Side-chain requirements for a minibinder against a GH26 domain

The target is a GH26 domain-containing protein from the leotiomyceta fungi, and the sequence used here may be just one domain of it. Its binding site spans two stretches of strand, one near the C-terminus and one beside a helix bearing hydrophobic side chains. The 65-residue starting binder pairs a strand with each and rests a helix against a neighbouring target loop.

Target sequence: MLAGTGTQPTGVACKSPQTQVSEIESYISRNGMQIGRIWLDIEPTSGECNAWNIGSSANTALARQYASIIRASSYNWGVYANGNQWSDMFGSRSVDIASDLPLWAVQFDRQPGVNTVTTFMGGWTTAYAKQYWLDTTLCGGGVDLNSFLG

Starting binder sequence: MKEYEVINTQKPFETPEEREKQAEIFRKNGYVVFPVEVQGKLYNIPIPEEFAGKKPDIIFKPLKQ

Here is the predicted structure of the unmutated complex.
């Protein structure tokens, strides 16, 4: 098991990248879900697994494992990431993991429009989507707002 | 290329009933809604009606077991 380098507080080993990808793809297939693209979330979290907190070398190896797996998938994948978090995870803003895949860029400047992304990372120079507004209220609940290319 | 708005909910719903309550409000406000369950968590993905032919995108967090 890889992500987070070991075991959860429960003593359970972290699932491998292949197992986690297979599980979501099997869930989608088994339930007949009609989806557009699956987005791999690469961002620091407070969890034990896939928290991207095991040092830049190990984080990079982990991310490249995920990238290899999702490139080979019959499903369409992309990467969801925040350019201001990349260097802390991988040691440099310029570390290229999966720039051949579409980017859903997180940039919370409240400005809609995919072409308004300015904080790029990882070899990306364009974005497929932008998450631009965190934690607003719409239709009775807390939501985030995104612009997507059509 | 025409862009469209995608809305994702911040927190998962505890029950399908709560998810459907929000989905109904969205539908009354000009959205089609894709209720989804991703990695055991319940969400809604509303998309404006004029883009109803689009399939929902989902975020996969590589998560603990």
């Amino acid at each position: 098991m890889l992500a987070g380098t070991g075991t959860q507080p429960t003593g359970v080993a972290c699932k491998s990248p292949q197992t986690q990808v297979s599980e979501i793809e099997s869930y989608i297939s088994r339930n007949g879900m009609q989806i557009g693209r699956i987005w791999l979330d690469i961002e620091p979290t407070s969890g034990e697994c896939n928290a991207w907190n095991i040092g830049s070398s190990a984080n990079t190896a982990l991310a490249r494992q995920y990238a290899s797996i999702i490139r080979a998938s019959s499903y369409n994948w992309g990467v969801y990431a925040n350019g201001n978090q990349w260097s802390d995870m991988f040691g440099s803003r310029s570390v290229d993991i999966a720039s051949d895949l579409p980017l859903w860029a997180v940039q919370f400047d409240r400005q809609p429009g995919v072409n308004t992304v300015t904080t790029f990372m990882g070899g990306w120079t364009t974005a497929y989507a932008k998450q631009y507004w965190l934690d607003t209220t719409l239709c009775g609940g807390g939501v985030d707002l995104n612009s997507f290319l059509g | 290329m025409k862009e469209y708005e995608v809305i994702n909910t911040q927190k998962p719903f505890e029950t399908p009933e709560e998810r459907e309550k929000q989905a109904e409000i969205f539908r009354k406000n000009g959205y089609v809604v894709f209720p989804v369950e991703v990695q055991g968590k319940l969400y809604n993905i509303p998309i404006p009606e004029e883009f109803a032919g689009k399939k929902p995108d989902i975020i996969f967090k590589p998560l603990k077991q």

All structures and changes in binding described here come from computation, not measurement. Each mutant is made from, and compared with, the working design, meaning the best binder so far. Mutations are always in the binder.

With serine in place of Met1 and alanine in place of Ile58, affinity will probably decrease. Ser1 loses the N-terminal packing against target Leu149. Ile58 lies in a strand, nestled among target Ile24, Ile28 and Ile38, whereas alanine gives up both this packing and the backbone hydrogen bonds to target Arg37 and Trp39. Either loss could contribute, and the starting binder remains the working design.

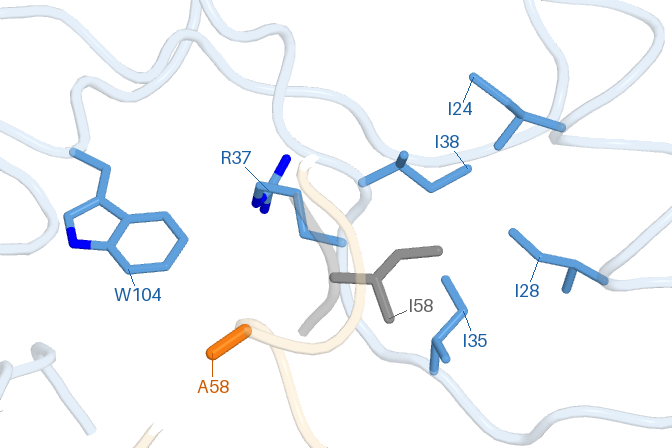
Alanine in place of Ile58 near target Ile24, Ile28 and Ile38, with the old side chain gray, the new one orange and target residues blue. In every panel, a dashed line is a polar contact in that particular model; the text counts only contacts that most of the models share.

If we introduce proline in place of Asp57 and valine in place of Leu63, we expect much tighter binding. In the loop preceding the strand, Asp57 hydrogen bonds to target Arg37 and Trp39; proline instead packs against target Trp104 and Phe148. A rigid, nonpolar ring plausibly suits these aromatic neighbours better than a charge does. Val63 keeps the backbone hydrogen bond to target Gln20. Both mutations enter the working design.

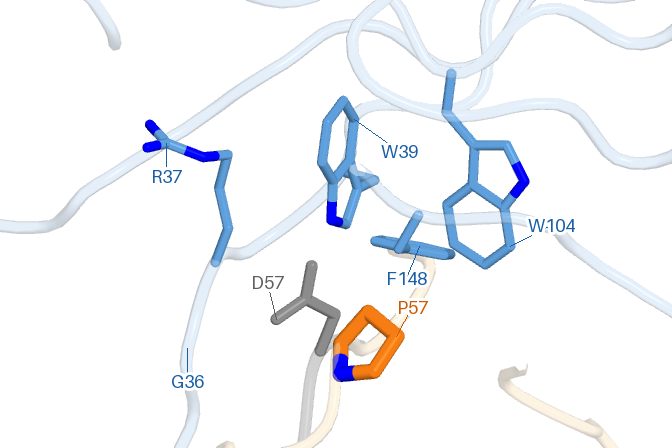
Proline in place of Asp57, with target Arg37, Trp39, Trp104 and Phe148.

Following the introduction of methionine in place of Phe26, tyrosine in place of Pro56 and asparagine in place of Lys61, the target is predicted to be bound far less well. On the binder's helix, Phe26 covers target Leu138, Cys139 and Val143, but methionine retains only Cys139. Neutral Asn61 cannot keep the salt bridge to target Asp41, while Tyr56 preserves the backbone bond to target Gly36. The whole pose shifts, making blame hard to assign, and the mutant is discarded.

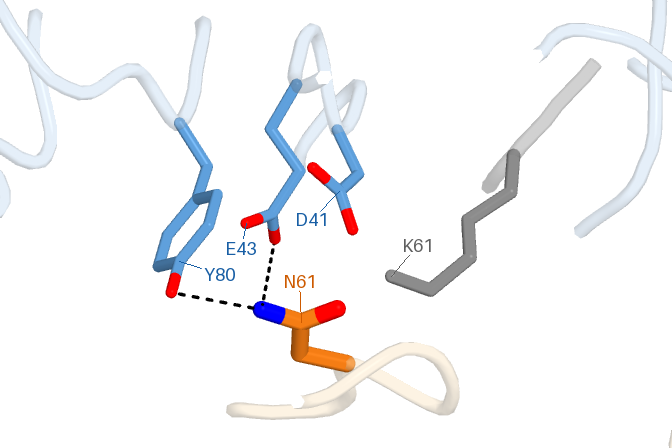
Asparagine in place of Lys61 near target Asp41, Glu43 and Tyr80, with the old binder overlaid on the new pose.

The sequence containing leucine in place of Glu3 and alanine in place of Ile58 is predicted to bind much more loosely. In the first strand, Leu3 still touches target Val114 but cannot make glutamate's hydrogen bond to its backbone. Ala58 keeps the strand pairing this time, yet of the target's cluster of isoleucines it reaches only Ile35. Backbone pairing alone appears insufficient, and neither mutation is kept.

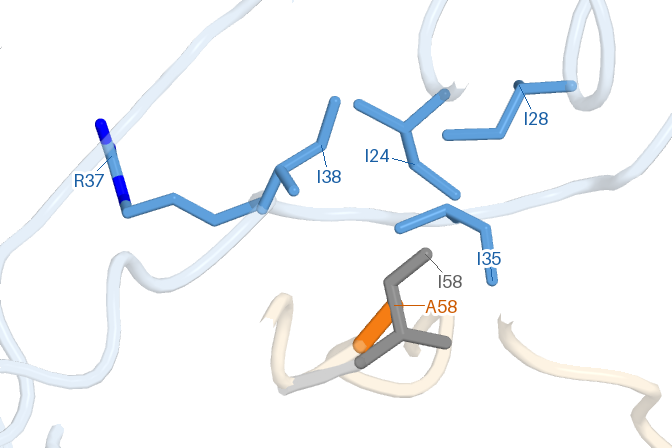
Alanine in place of Ile58, with target Ile24, Ile28, Ile35 and Ile38.

Owing to serine in place of Gln10, aspartate in place of Pro57 and leucine in place of Pro62, the modelled complex weakens greatly. Ser10 gains hydrogen bonds to target Gly142, Val143 and Asp144. However, Asp57 abandons target Trp104 and Phe148 for Tyr128, and Leu62 turns from target Asn50 and Tyr66 towards Ile24 and Trp77, while binder Ile58 loses target Ile24 and Ile28. Removing the prolines may unsettle the strand between them. The working design stands.

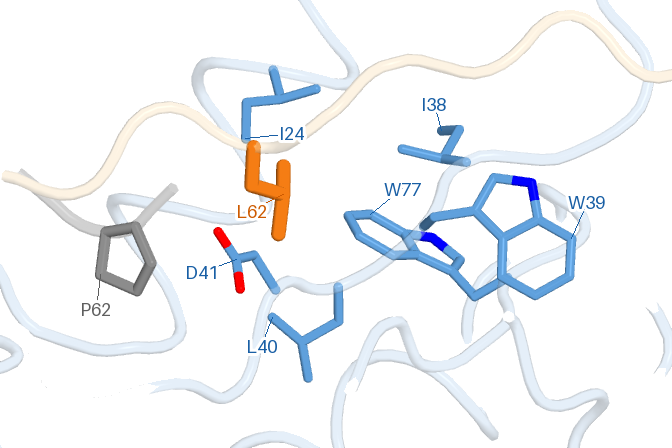
Leucine in place of Pro62 near target Ile24, Leu40 and Trp77, with the old binder overlaid on the new pose.

With isoleucine in place of Tyr4 and phenylalanine in place of Ile59, affinity will probably fall sharply. Ile4 maintains the strand pairing with target Phe148 but loses Leu149. Phe59 retains target Trp104 while losing Asp41 and Tyr80, perhaps because a flat ring fits poorly where a branched chain sits. The mutant is set aside.

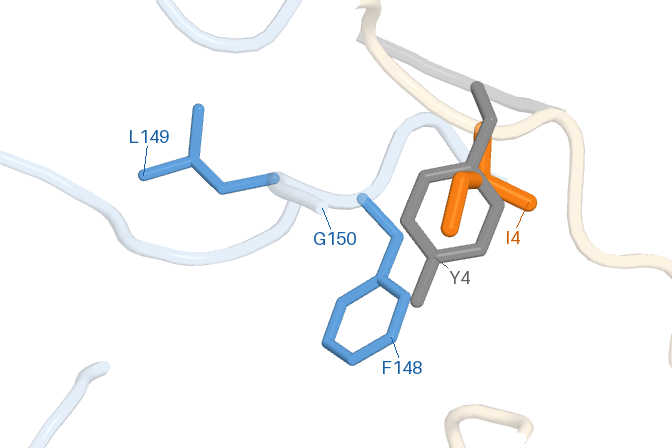
Isoleucine in place of Tyr4, with target Phe148, Leu149 and Gly150.

If we introduce arginine in place of each of Glu3, Pro56 and Lys64, we expect far looser binding. Beforehand, Glu3 hydrogen bonds to target Val114, Pro56 pairs with target Gly36, and Lys64 only grazes the surface. The mutant cannot be placed on the target with confidence, so its contacts offer no explanation, and it is dropped.

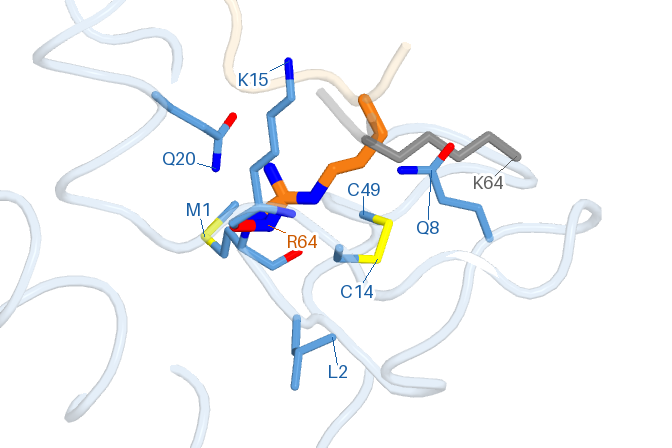
Arginine in place of Lys64, with target Gln8, Lys15, Gln20 and Cys49.

Following the introduction of leucine in place of Glu5 and tryptophan in place of Phe26, the target is predicted to be bound less well. Leu5 turns a glancing contact with target Leu145 into packing. Trp26 keeps phenylalanine's partners, adds target Gly141 and hydrogen bonds to the backbone of target Leu138. These gains do not explain the decline, although binder Ile25 loses target Cys139, which may signal crowding by the larger ring. Neither mutation is retained.

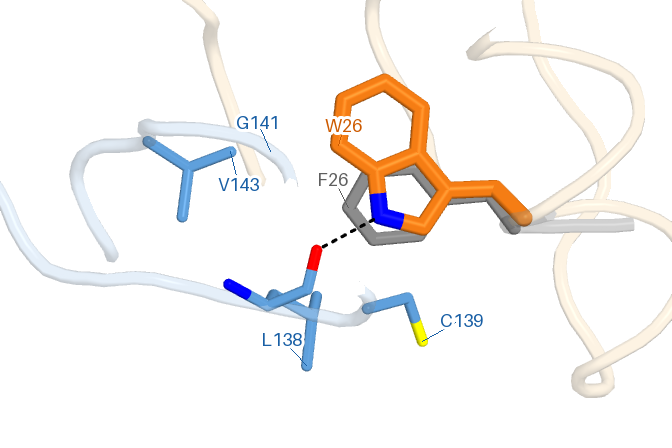
Tryptophan in place of Phe26, with target Leu138, Cys139, Gly141 and Val143.

The sequence containing tyrosine in place of Pro57 and valine in place of Ile58 is expected to bind much more loosely. Tyr57 still meets target Phe148 but exchanges Trp104 for Trp39. Valine, just one carbon shorter than isoleucine, loses target Ile24, Ile28 and Ile38, suggesting that reach matters as well as hydrophobicity. The working design is unchanged.

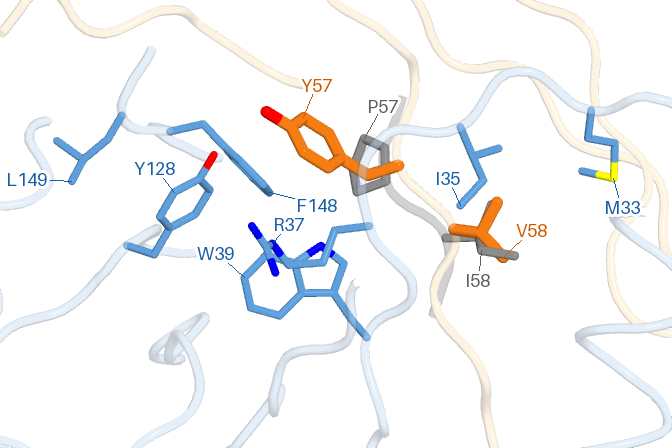
Tyrosine in place of Pro57 and valine in place of Ile58, with target Ile35, Trp39 and Phe148.

Owing to serine in place of Gln10 and tryptophan in place of Phe60, the modelled complex strengthens. The small serine, in the loop after the first strand, hydrogen bonds to target Asp135 and Asp144 and to the backbone of Gly142 and Val143. Trp60 occupies the same pocket as phenylalanine, lined by target Gln20, Ile24, Leu40 and Trp77, and also reaches Tyr66. Although binder Lys61 loses its salt bridge, the pair is carried forward. Ser10 also features in an earlier weakened mutant, whose decline may therefore stem from its other mutations.

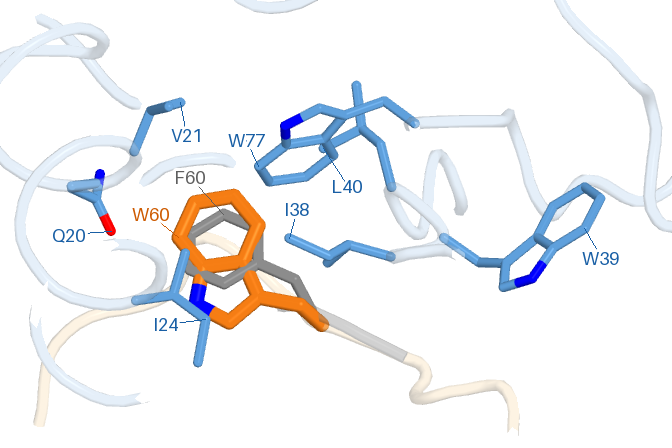
Tryptophan in place of Phe60, with target Gln20, Ile24, Leu40 and Trp77.

With isoleucine in place of Phe26 and asparagine in place of Lys54, affinity will probably drop steeply. Like methionine, Ile26 holds target Cys139 but loses Leu138 and Val143. The shorter Asn54 gives up the loop's hydrogen bond to the target's terminal Gly150. The pose again shifts, so these contacts may help to position the binder. The mutant is discarded.

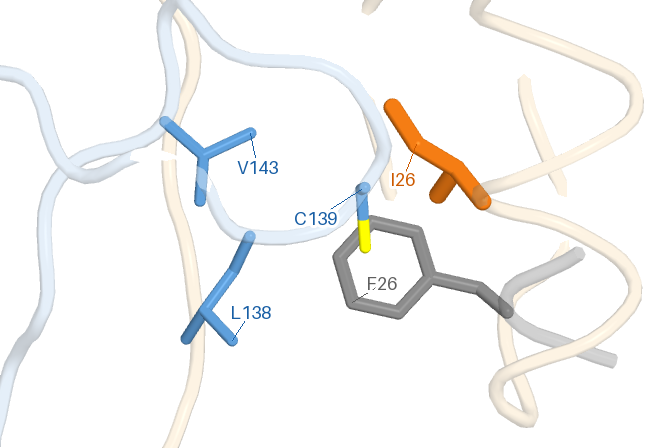
Isoleucine in place of Phe26, with target Leu138, Cys139 and Val143.

If we introduce phenylalanine in place of Trp60, lysine in place of Val63 and asparagine in place of Lys64, we expect binding to hold about steady. Phe60 has the same partners as tryptophan, Lys63 is as peripheral as valine, and Asn64 gains a hydrogen bond to target Gln8. Unless the effects cancel, tryptophan is not essential and the binder's tail is tolerant. The working design stays as it is.

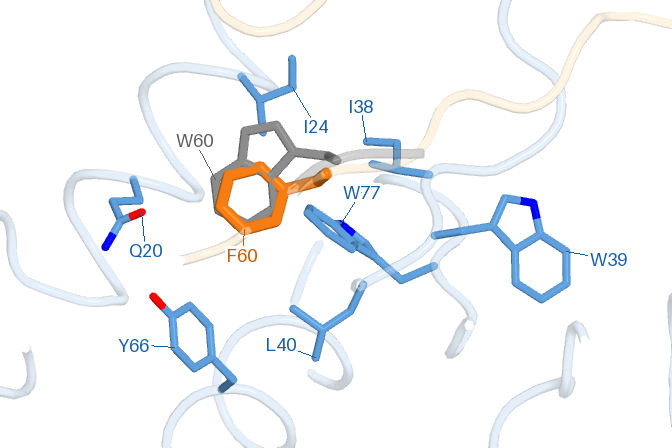
Phenylalanine in place of Trp60, with target Ile24, Leu40, Tyr66 and Trp77.

Following the introduction of leucine in place of Glu3 and histidine in place of Phe26, the target is predicted to be bound far less well. Leu3 again forfeits the hydrogen bond to target Val114. His26 bonds to the backbone of target Leu138 but loses Val143, and its smaller, polar ring is probably a poorer cover for this nonpolar patch. Neither mutation is adopted.

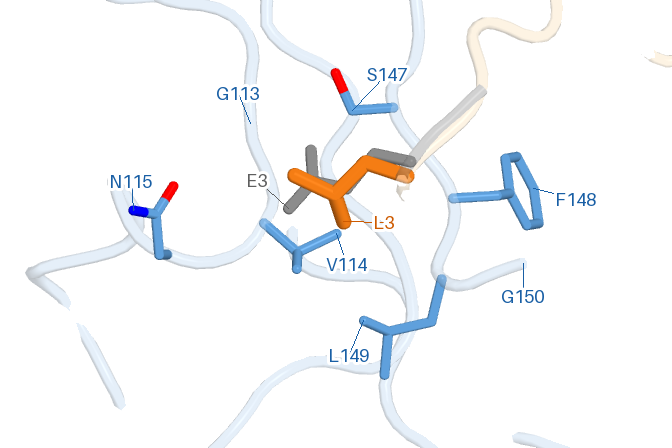
Leucine in place of Glu3, with target Gly113, Val114 and Leu149.

The sequence containing aspartate in place of Asn29 and phenylalanine in place of Ile58 is predicted to bind much more loosely. On the helix, Asp29 loses asparagine's contact with target Cys139. Phe58 reaches target Ile24 and Met33 but no longer meets Ile38, so extra bulk may spread across the cluster without fitting into it. The new charge could equally be responsible, and the mutant is dropped.

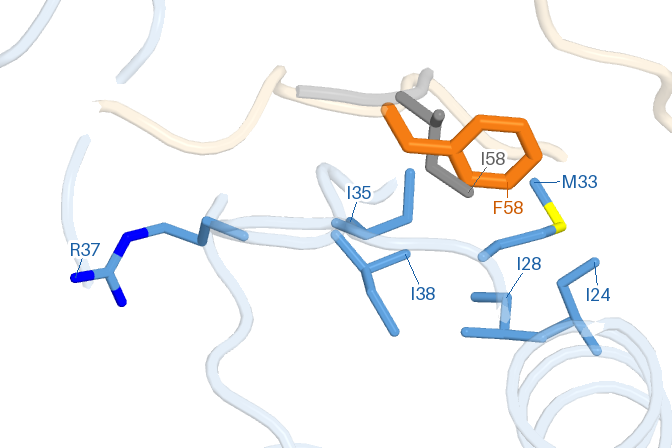
Phenylalanine in place of Ile58, with target Ile24, Ile28, Met33 and Ile38.

Owing to glutamate in place of Lys2, leucine in place of Trp60 and arginine in place of Lys61, the modelled complex strengthens. Glu2 keeps the backbone bond to target Gly150. Leu60 trades target Tyr66 for Val21 and retains the rest of the pocket, which apparently does not require an aromatic ring. Arg61 restores the salt bridge to target Asp41, perhaps helped by its long reach. No mutation can be credited alone, and all three join the working design.

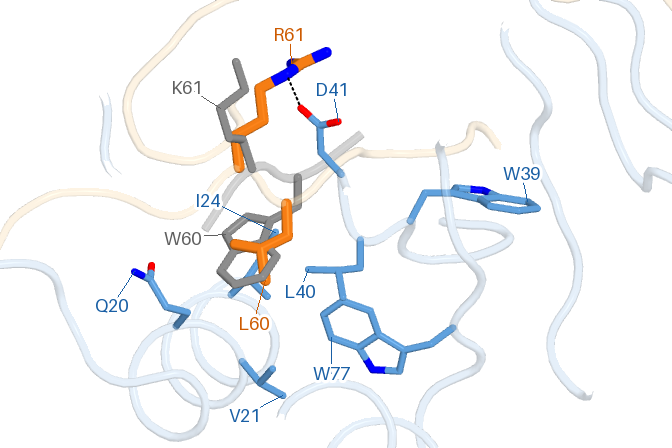
Leucine in place of Trp60 and arginine in place of Lys61, with target Val21, Ile24, Asp41 and Trp77.

With leucine in place of both Tyr4 and Ile59, affinity will probably decrease greatly. Leu4 keeps target Phe148 but loses Gly150, and Leu59 exchanges target Trp104 for Trp39. Both remain hydrophobic, so shape may be decisive, including the branching near the backbone that suits isoleucine to a strand. The mutant is set aside.

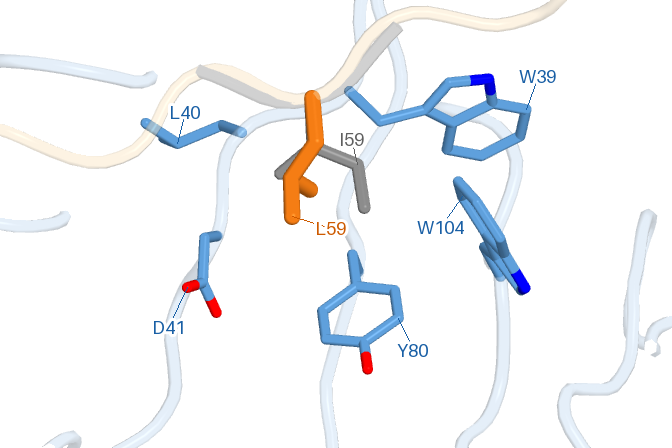
Leucine in place of Ile59, with target Trp39, Asp41, Tyr80 and Trp104.

If we introduce proline in place of Glu5 and arginine in place of Ile58, we expect far looser binding. In this working design Glu5 hydrogen bonds to target Tyr132 and Ser147; proline does neither and is ill suited to a strand. Arg58 loses target Ile28 and Ile38 and brings a charge into a hydrophobic cluster. Neither mutation is kept.

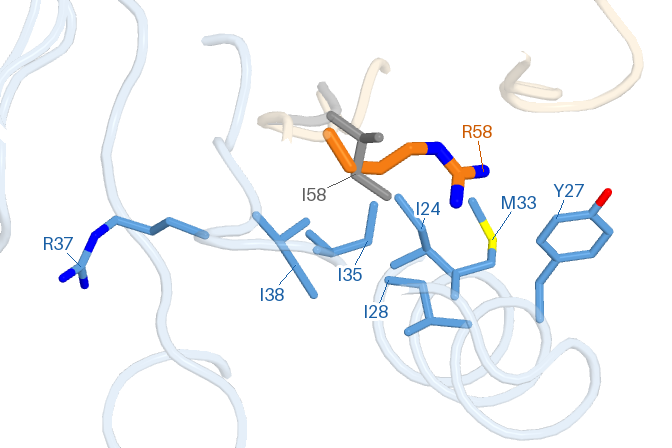
Arginine in place of Ile58, with target Ile24, Ile28, Ile35 and Ile38.

The best design overall thus carries Glu2, Ser10, Pro57, Leu60, Arg61 and Val63. It is predicted to bind far better than the starting binder, and its interface is modelled with confidence.

Final binder sequence: MEEYEVINTSKPFETPEEREKQAEIFRKNGYVVFPVEVQGKLYNIPIPEEFAGKKPPIILRPVKQ

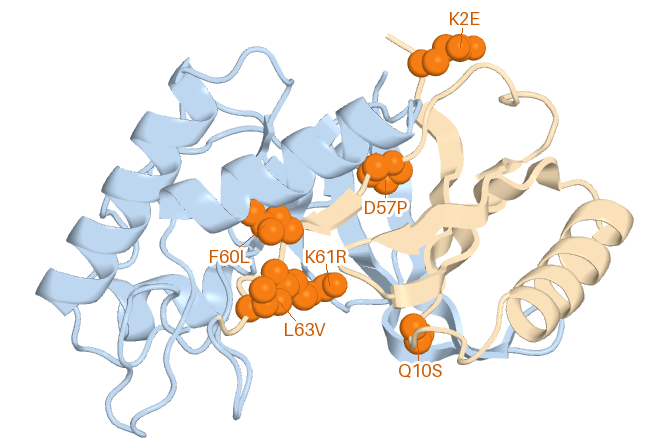
The final complex, with the target pale blue, the binder pale orange and the side chains that differ from the start as orange spheres.

The predictions favor a binder that pairs backbone with both target strands and fits its side chains closely around them, though no mutation is tested singly. In the central segment, they favor proline at binder position 57 against target Trp104 and Phe148, isoleucine at 58 in the target's isoleucine cluster, and isoleucine at 59 against target Tyr80 and Trp104. Position 60 accepts leucine, phenylalanine or tryptophan, and 61 is best served by a positive charge facing target Asp41.

Along the binder's first strand and the following loop, the preferred residues are hydrogen-bonding glutamates at 3 and 5, tyrosine at 4 over the target's C-terminus, and serine at 10 between target Asp135 and Asp144. On the binder's helix, phenylalanine at 26 is favored over target Leu138, Cys139 and Val143. The predictions argue against shrinking, enlarging or charging Ile58, against replacing Pro57 or Phe26, and against assuming that one hydrophobic side chain can stand in for another at positions 4 and 59.